User: The target is an HTH luxR-type domain-containing protein from Actinomycetes, possibly just one domain of it.

Target: MHQSPGAAARSSRPAQSSRPALSSRERQILRHLAEGCTYAGTARRIGISVHTVDGYLRRIRAKTGVHTQAELIRLALMLGL

Starting nanobody: QVQLQESGGGLVQAGGSLRLSCAASGSLSGVIMMGWYRQAPGKQRELVAAINRDGMTLYANSVKGRFTISRDNAANTVYLQMNSLKPEDTAVYYCNVARKESDDLWLQYWGQGTQVTVSS

Structure prediction before any mutation:
């Protein structure tokens, strides 16, 4: 029944797997934000600079497509972080 | 391995409505969130709406009050009801599933996309 892709765009395809959505460190940062920590508080708890926290947040935004801090916090809560 | 089947896209006039469906199958243990992203030509893919296992939802500001995400747990299907459609909602809409594979490995799965076109 199932035909090759060369003839038509009728074939069913599985969802494409992607690389991990968030790294351990990215999840840790989101968890602190969901707990109500500021960026500076998050940096202190993790032992990194605020600049480095900003870098991780940029990567998180790129991976998840969410943009505001409020959206990031809600996403963390939805993921059970 | 997760398989996603989207449906419900099409052409609609501004002010109209569409309902998107995404049925998930395969290895579904560990799925923690399902949702919809969209991508217009020349733009970045953006989140539209998501819903987690507990029914908590997240919406992009541009769609709040017009779009509603919902889930049928028995059918592993997520829906996006899109009302009061505007030409700027024109995009390919992608179903997305976030799955926890292990304690340190989380993956996203994407559908093939369904075109939504809103004409003036």
């Amino acid at each position: 029944m199932h035909q090759s892709p060369g003839a038509a765009a009728r074939s069913s395809r599985p969802a494409q797997s992607s690389r991990p959505a968030l790294s351990s460190r990215e999840r840790q940062i989101l968890r602190h934000l969901a707990e109500g920590c500021t960026y500076a508080g998050t940096a202190r708890r993790i032992g990194i600079s605020v600049h480095t926290v900003d870098g991780y947040l940029r990567r998180i935004r790129a991976k998840t497509g969410v943009h505001t801090q409020a959206e990031l916090i809600r996403l963390a809560l939805m993921l059970g972080l | 391995q997760v398989q996603l089947q989207e449906s419900g896209g099409g052409l609609v006039q501004a002010g109209g409505s569409l309902r998107l469906s995404c049925a998930a199958s395969g290895s579904l243990s560990g799925v923690i969130m399902m949702g919809w992203y969209r991508q217009a030509p020349g733009k970045q893919r953006e989140l539209v709406a998501a819903i987690n296992r507990d029914g908590m939802t997240l919406y992009a500001n541009s769609v709040k009050g017009r779009f509603t995400i919902s889930r049928d747990n028995a059918a592993n299907t997520v829906y996006l009801q899109m009302n009061s459609l505007k030409p700027e909602d024109t995009a390919v809409y992608y179903c997305n599933v976030a799955r926890k594979e292990s304690d340190d490995l989380w993956l996203q799965y994407w559908g093939q996309g369904t075109q939504v076109t809103v004409s003036s």

Where is the site?

Model: It spans the target's extended stretch from Pro14 to Leu22, nearby Arg27, and a largely helical surface from Lys63 to Leu81. All structures and binding outcomes here are computed, not measured. Numbering runs sequentially along each chain, without an antibody scheme.

User: What does the nanobody replacement Q108S do?

Model: Gln108 in CDR3 rests against target Ala21 and hydrogen-bonds to the Lys63 backbone. The modelled interface improves, and this mutant becomes the parent, the design carried forward. Ser108 keeps Ala21 and trades the Lys63 bond for backbone pairing with target Arg19, perhaps because a smaller side chain lets the chains approach.

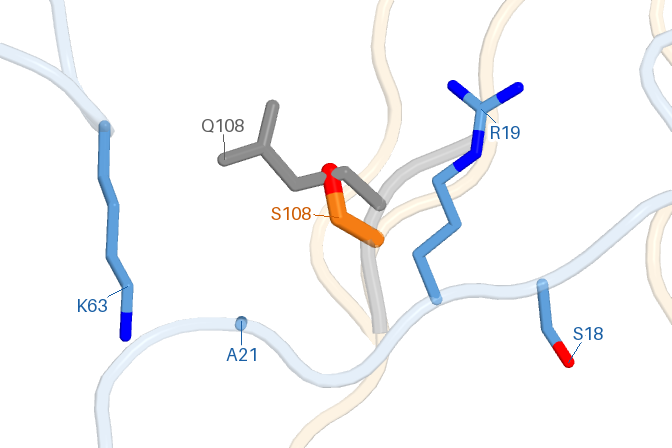
Q108S is shown with the old side chain gray, the new one orange, and target Ser18, Arg19, Ala21 and Lys63 blue. These views use one predicted model apiece and draw its polar contacts as dashes; a bond that most other predictions lack is treated as absent in the text.

User: And D103E?

Model: Asp103 in CDR3 hydrogen-bonds through its backbone to target Arg27. Predicted affinity is about the same, so the parent stays. Glutamate keeps that bond, which probably depends little on side-chain length.

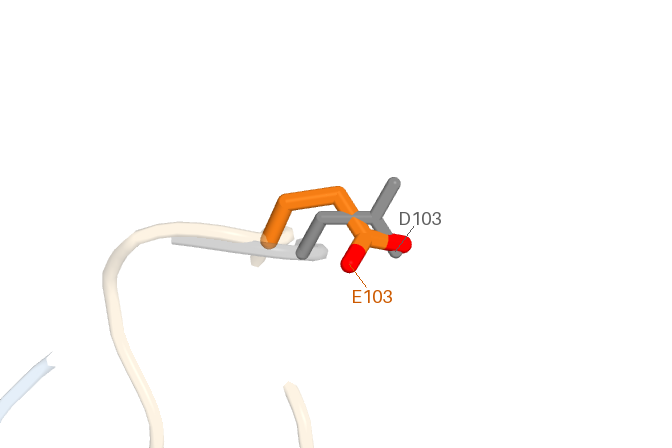
D103E is shown with no target residue near enough to draw.

User: What about L107M?

Model: Leu107 in CDR3 only grazes target Ser18 through Ala21. The replacement brings a predicted gain and is kept. Met107 lies against Ser18, Arg19 and Pro20, while binder Val2 and Trp110 gain backbone hydrogen bonds to target Gln16 and Ser17, respectively. A flexible, unbranched chain may follow this stretch more closely.

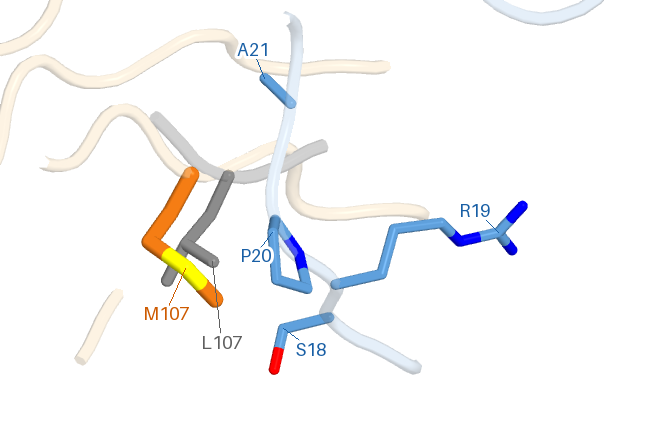
L107M is shown with target Ser18, Arg19, Pro20 and Ala21.

User: How does Y109D fare?

Model: Tyr109 in CDR3 leans on target Ser18. The predicted effect is neutral, and the parent stands. Asp109 and binder Arg99 hydrogen-bond to Ser18, but Met107 loses its contact there, so the changes may offset each other.

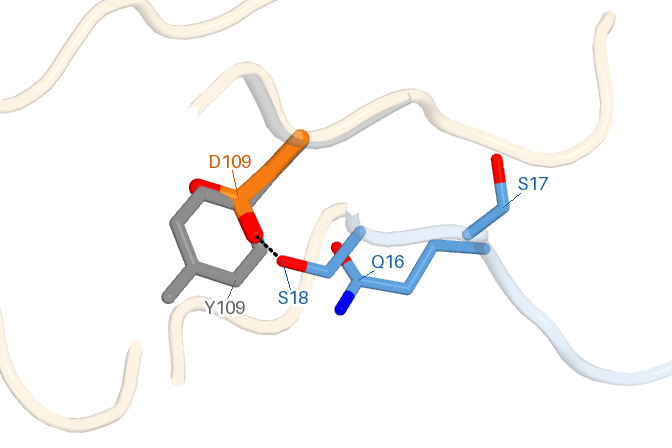
Y109D is shown with target Gln16, Ser17 and Ser18.

User: What if N52L, L58G and D104Y come together?

Model: In CDR2, Asn52 and Leu58 both contact target Met78, with Asn52 also hydrogen-bonding to its backbone. Asp104 in CDR3 brushes target Arg27. Predicted affinity is far lower, and the mutant is dropped. It cannot be placed reliably on the target. Removing the asparagine amide and the leucine bulk may loosen the hold on Met78, but no replacement is isolated.

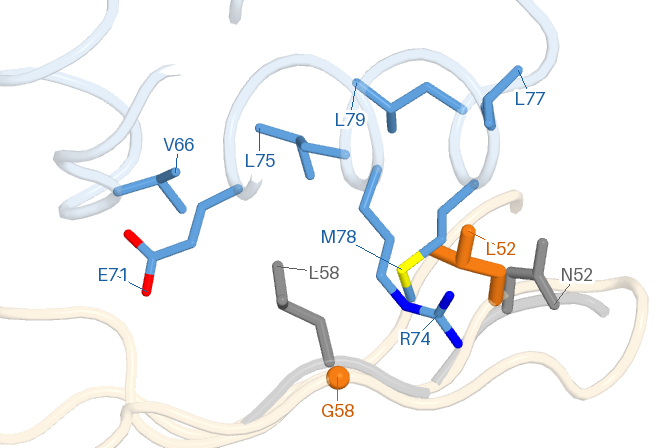
L58G and N52L are overlaid on the parent's pose, with target Val66, Glu71, Arg74, Leu75, Leu77, Met78 and Leu79.

User: And N52D, L58Y and D104N?

Model: The same contacts with target Met78 and Arg27 are involved. There is a large predicted loss, so the parent remains. No dependable binding geometry emerges. Aspartate lacks the amide's hydrogen-bond donor and tyrosine could crowd Met78, though both explanations are conjecture.

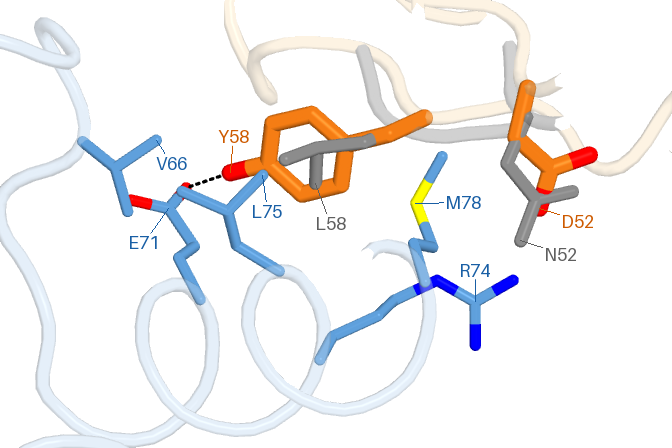
L58Y and N52D are shown with target Val66, Glu71, Arg74, Leu75 and Met78.

User: What happens with M107F?

Model: Met107 runs along target Ser18, Arg19 and Pro20. The modelled interface deteriorates sharply, so methionine stays. Phe107 only skims Ser18 and Arg19, and backbone hydrogen bonds from binder Val2 and Leu4 to target Gln16, and from Trp106 to target Ala21, disappear. The rigid ring seems to fit poorly and unsettle the pairing around it.

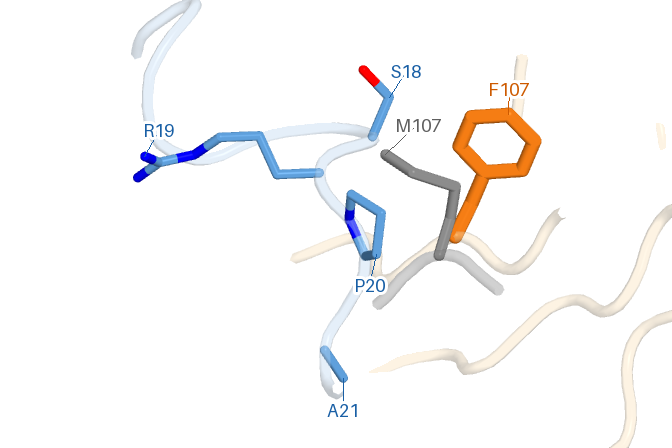
M107F is shown with target Ser18, Arg19, Pro20 and Ala21.

User: How about I32R, R53P and A98I?

Model: Ile32 in CDR1 touches target Leu79, while Arg53 in CDR2 and Ala98 in CDR3 have no consistent partner. This mutant is expected to be a stronger binder and becomes the parent. Arg32 retains Leu79, Ile98 now reaches it too, and Pro53 has no lasting contact, while binder Leu47 leaves target Val66. Extra hydrophobic cover for Leu79 is a plausible cause, but credit cannot be assigned to one replacement.

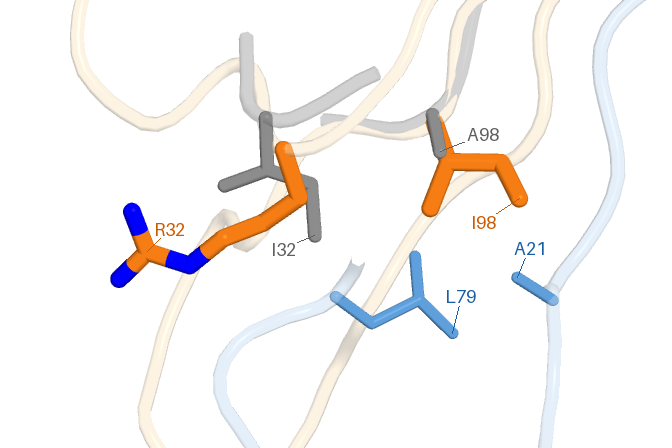
I32R and A98I are shown with target Ala21 and Leu79.

User: What do M33F, N52F and I98F do?

Model: Met33 in CDR1 nestles against target Leu75, Met78 and Leu79, Asn52 bonds to Met78, and Ile98 meets Leu79. The predicted effect is strongly negative, and the parent is retained. The mutant's placement is too uncertain to read contacts. Three rings may overfill this patch, hydrophobic though it is.

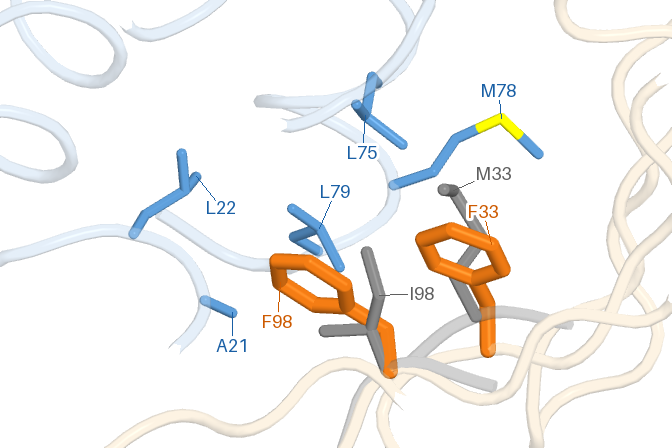
M33F and I98F are shown with target Ala21, Leu22, Leu75, Met78 and Leu79.

User: And R32F, M107L and Y109F?

Model: Arg32 contacts target Leu79, Met107 covers Ser18 through Pro20, and Tyr109 touches Ser18. A large predicted loss leaves the parent in place. Both phenylalanines keep the old partners, but Leu107 misses Pro20, binder Ile98 leaves Leu79, and backbone bonds to target Gln16 and Ser17 vanish. Both parts of the site appear disturbed.

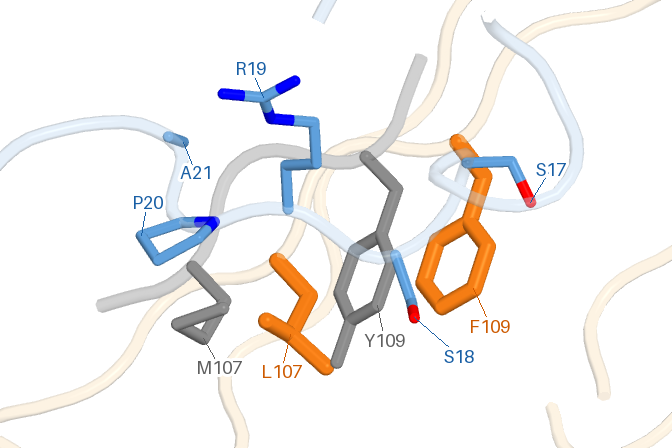
M107L and Y109F are shown with target Ser17 through Ala21.

User: What about R32F alone?

Model: Arg32 sits against target Leu79. Predicted affinity is much lower, so arginine stays. Phe32 still touches Leu79, but binder Met33 loses target Leu75 and Ile98 loses Leu79. This replacement suffices for a large predicted loss, possibly because the ring displaces neighbours that a flexible arginine accommodates.

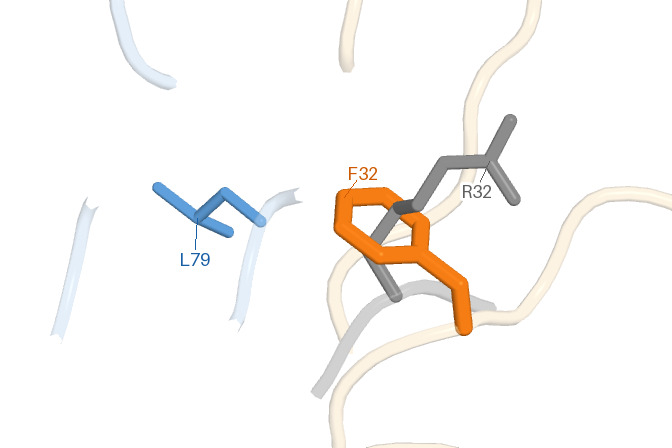
R32F is shown with target Leu79.

User: What does W106I change?

Model: Trp106 in CDR3 pairs its backbone with target Ala21 and presses against Arg27, Leu79 and Leu81. The modelled interface deteriorates, and the replacement is dropped. Ile106 holds Ala21 and Arg27 but neither leucine, suggesting that it is too short to bridge the site.

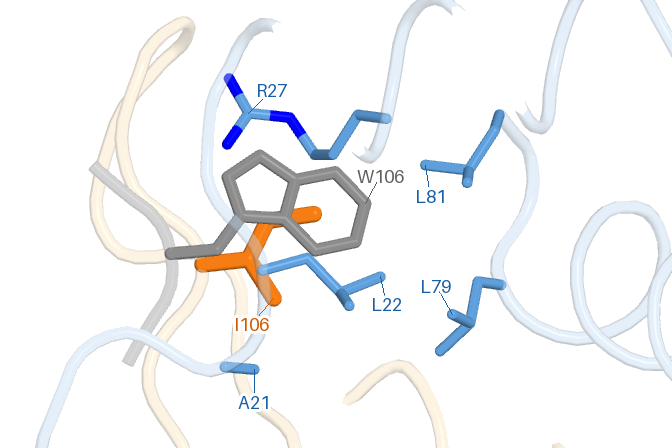
W106I is shown with target Ala21, Leu22, Arg27, Leu79 and Leu81.

User: And A50T?

Model: Ala50 in CDR2 scarcely reaches target Met78. Predicted affinity is essentially unchanged, and the parent stays. Threonine remains just as marginal, apparently adding no useful surface, and binder Arg32 slips off target Leu79 without evident cost.

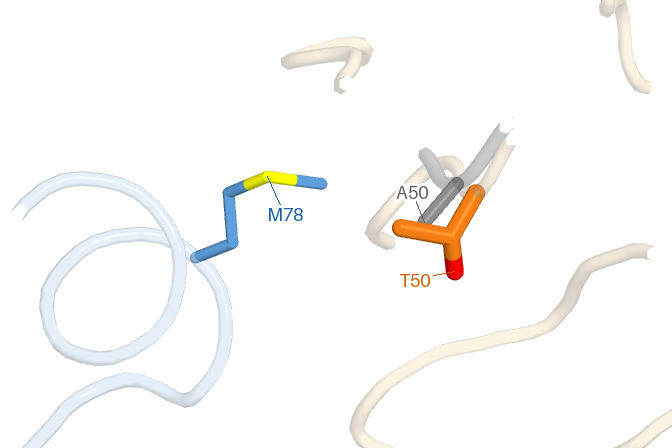
A50T is shown with target Met78.

User: How do R32S, A50G and D104N fare?

Model: Arg32 rests on target Leu79, Ala50 grazes Met78, and Asp104 brushes Ser24 and Arg27. This mutant is expected to be a weaker binder and is set aside. Ser32 only skims Met78 and Leu79, while the other two positions remain peripheral. Reduced cover of the hydrophobic patch may be responsible.

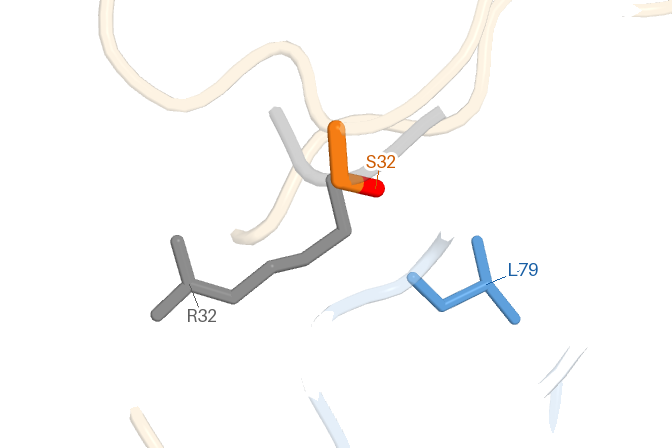
R32S is shown with target Leu79.

User: What happens with L58V, Y59K and M107Q?

Model: Leu58 contacts target Met78, its CDR2 neighbour Tyr59 has no consistent partner, and Met107 lies along target Ser18, Arg19 and Pro20. The modelled interface deteriorates greatly, so the parent is kept. Val58 still meets Met78 and Lys59 finds no lasting partner, but Gln107 only grazes Ser18 through Ala21. Binder Leu47 gains target Gly65, while binder Gln112 loses target Ala15. A polar amide may be a poor substitute for methionine's nonpolar packing, though the three effects cannot be separated.

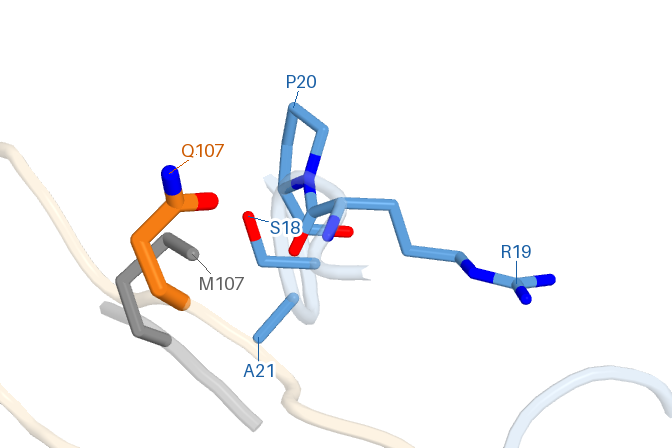
M107Q is shown with target Ser18, Arg19, Pro20 and Ala21.

User: What about D104N by itself?

Model: Asp104 lies at the fringe of target Ser24 and Arg27. The predicted effect is neutral, so the parent stays. Asn104 makes the same faint contacts, suggesting that the charge matters little and that the predicted loss alongside R32S and A50G owes more to one or both of those replacements.

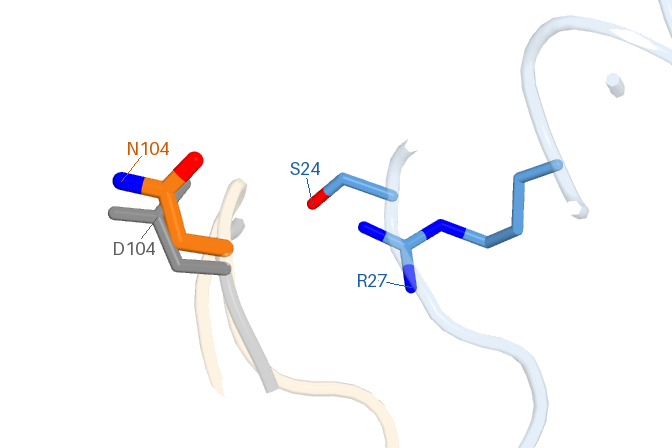
D104N is shown with target Ser24 and Arg27.

User: And W106L?

Model: Trp106 links target Ala21 and Arg27 with Leu79 and Leu81. The predicted effect is negative, and tryptophan is retained. Like isoleucine, Leu106 loses both target leucines. New contacts from binder Ile98 to target Ala21 and from Leu105 to Pro20 apparently cannot make up for the indole ring's reach.

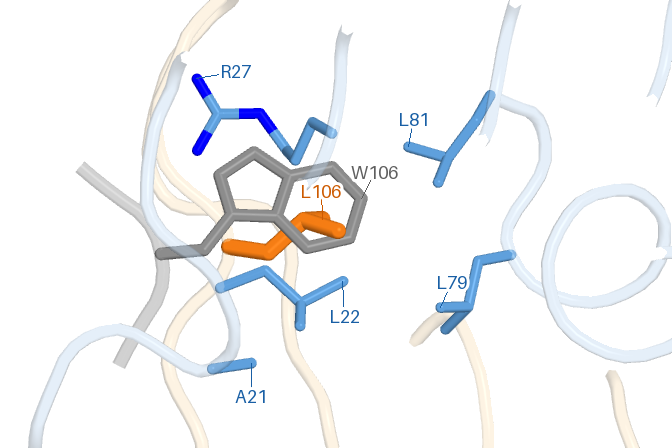
W106L is shown with target Ala21, Leu22, Arg27, Leu79 and Leu81.

User: Which design is best overall?

Model: The parent carrying I32R, R53P, A98I, L107M and Q108S. Its interface is modelled with confidence, and its predicted affinity is far higher than the starting nanobody's.

Final sequence: QVQLQESGGGLVQAGGSLRLSCAASGSLSGVRMMGWYRQAPGKQRELVAAINPDGMTLYANSVKGRFTISRDNAANTVYLQMNSLKPEDTAVYYCNVIRKESDDLWMSYWGQGTQVTVSS

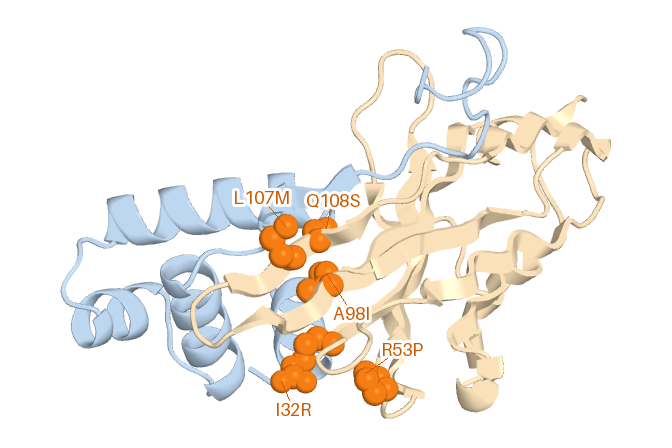
The whole complex shows the target in pale blue, the binder in pale orange, and the replaced side chains as orange spheres.

User: What does this target want from a binder?

Model: Along the target's extended stretch, the predictions favor backbone pairing by binder Trp106, Ser108 and Trp110, supported by a small residue at 108 and flexible, nonpolar methionine at 107. Tryptophan at 106 also reaches across to target Leu79 and Leu81.

Around target Leu75, Met78 and Leu79, they favor nonaromatic packing from binder Arg32, Met33, Leu58 and Ile98, with Asn52 bonding to the Met78 backbone, although most of this evidence comes from combined replacements. Binder positions 50, 103, 104 and 109 tolerate the single changes tried. The predictions disfavor phenylalanine at 32 or 107, smaller aliphatic residues at 106, and changing 52 and 58 together.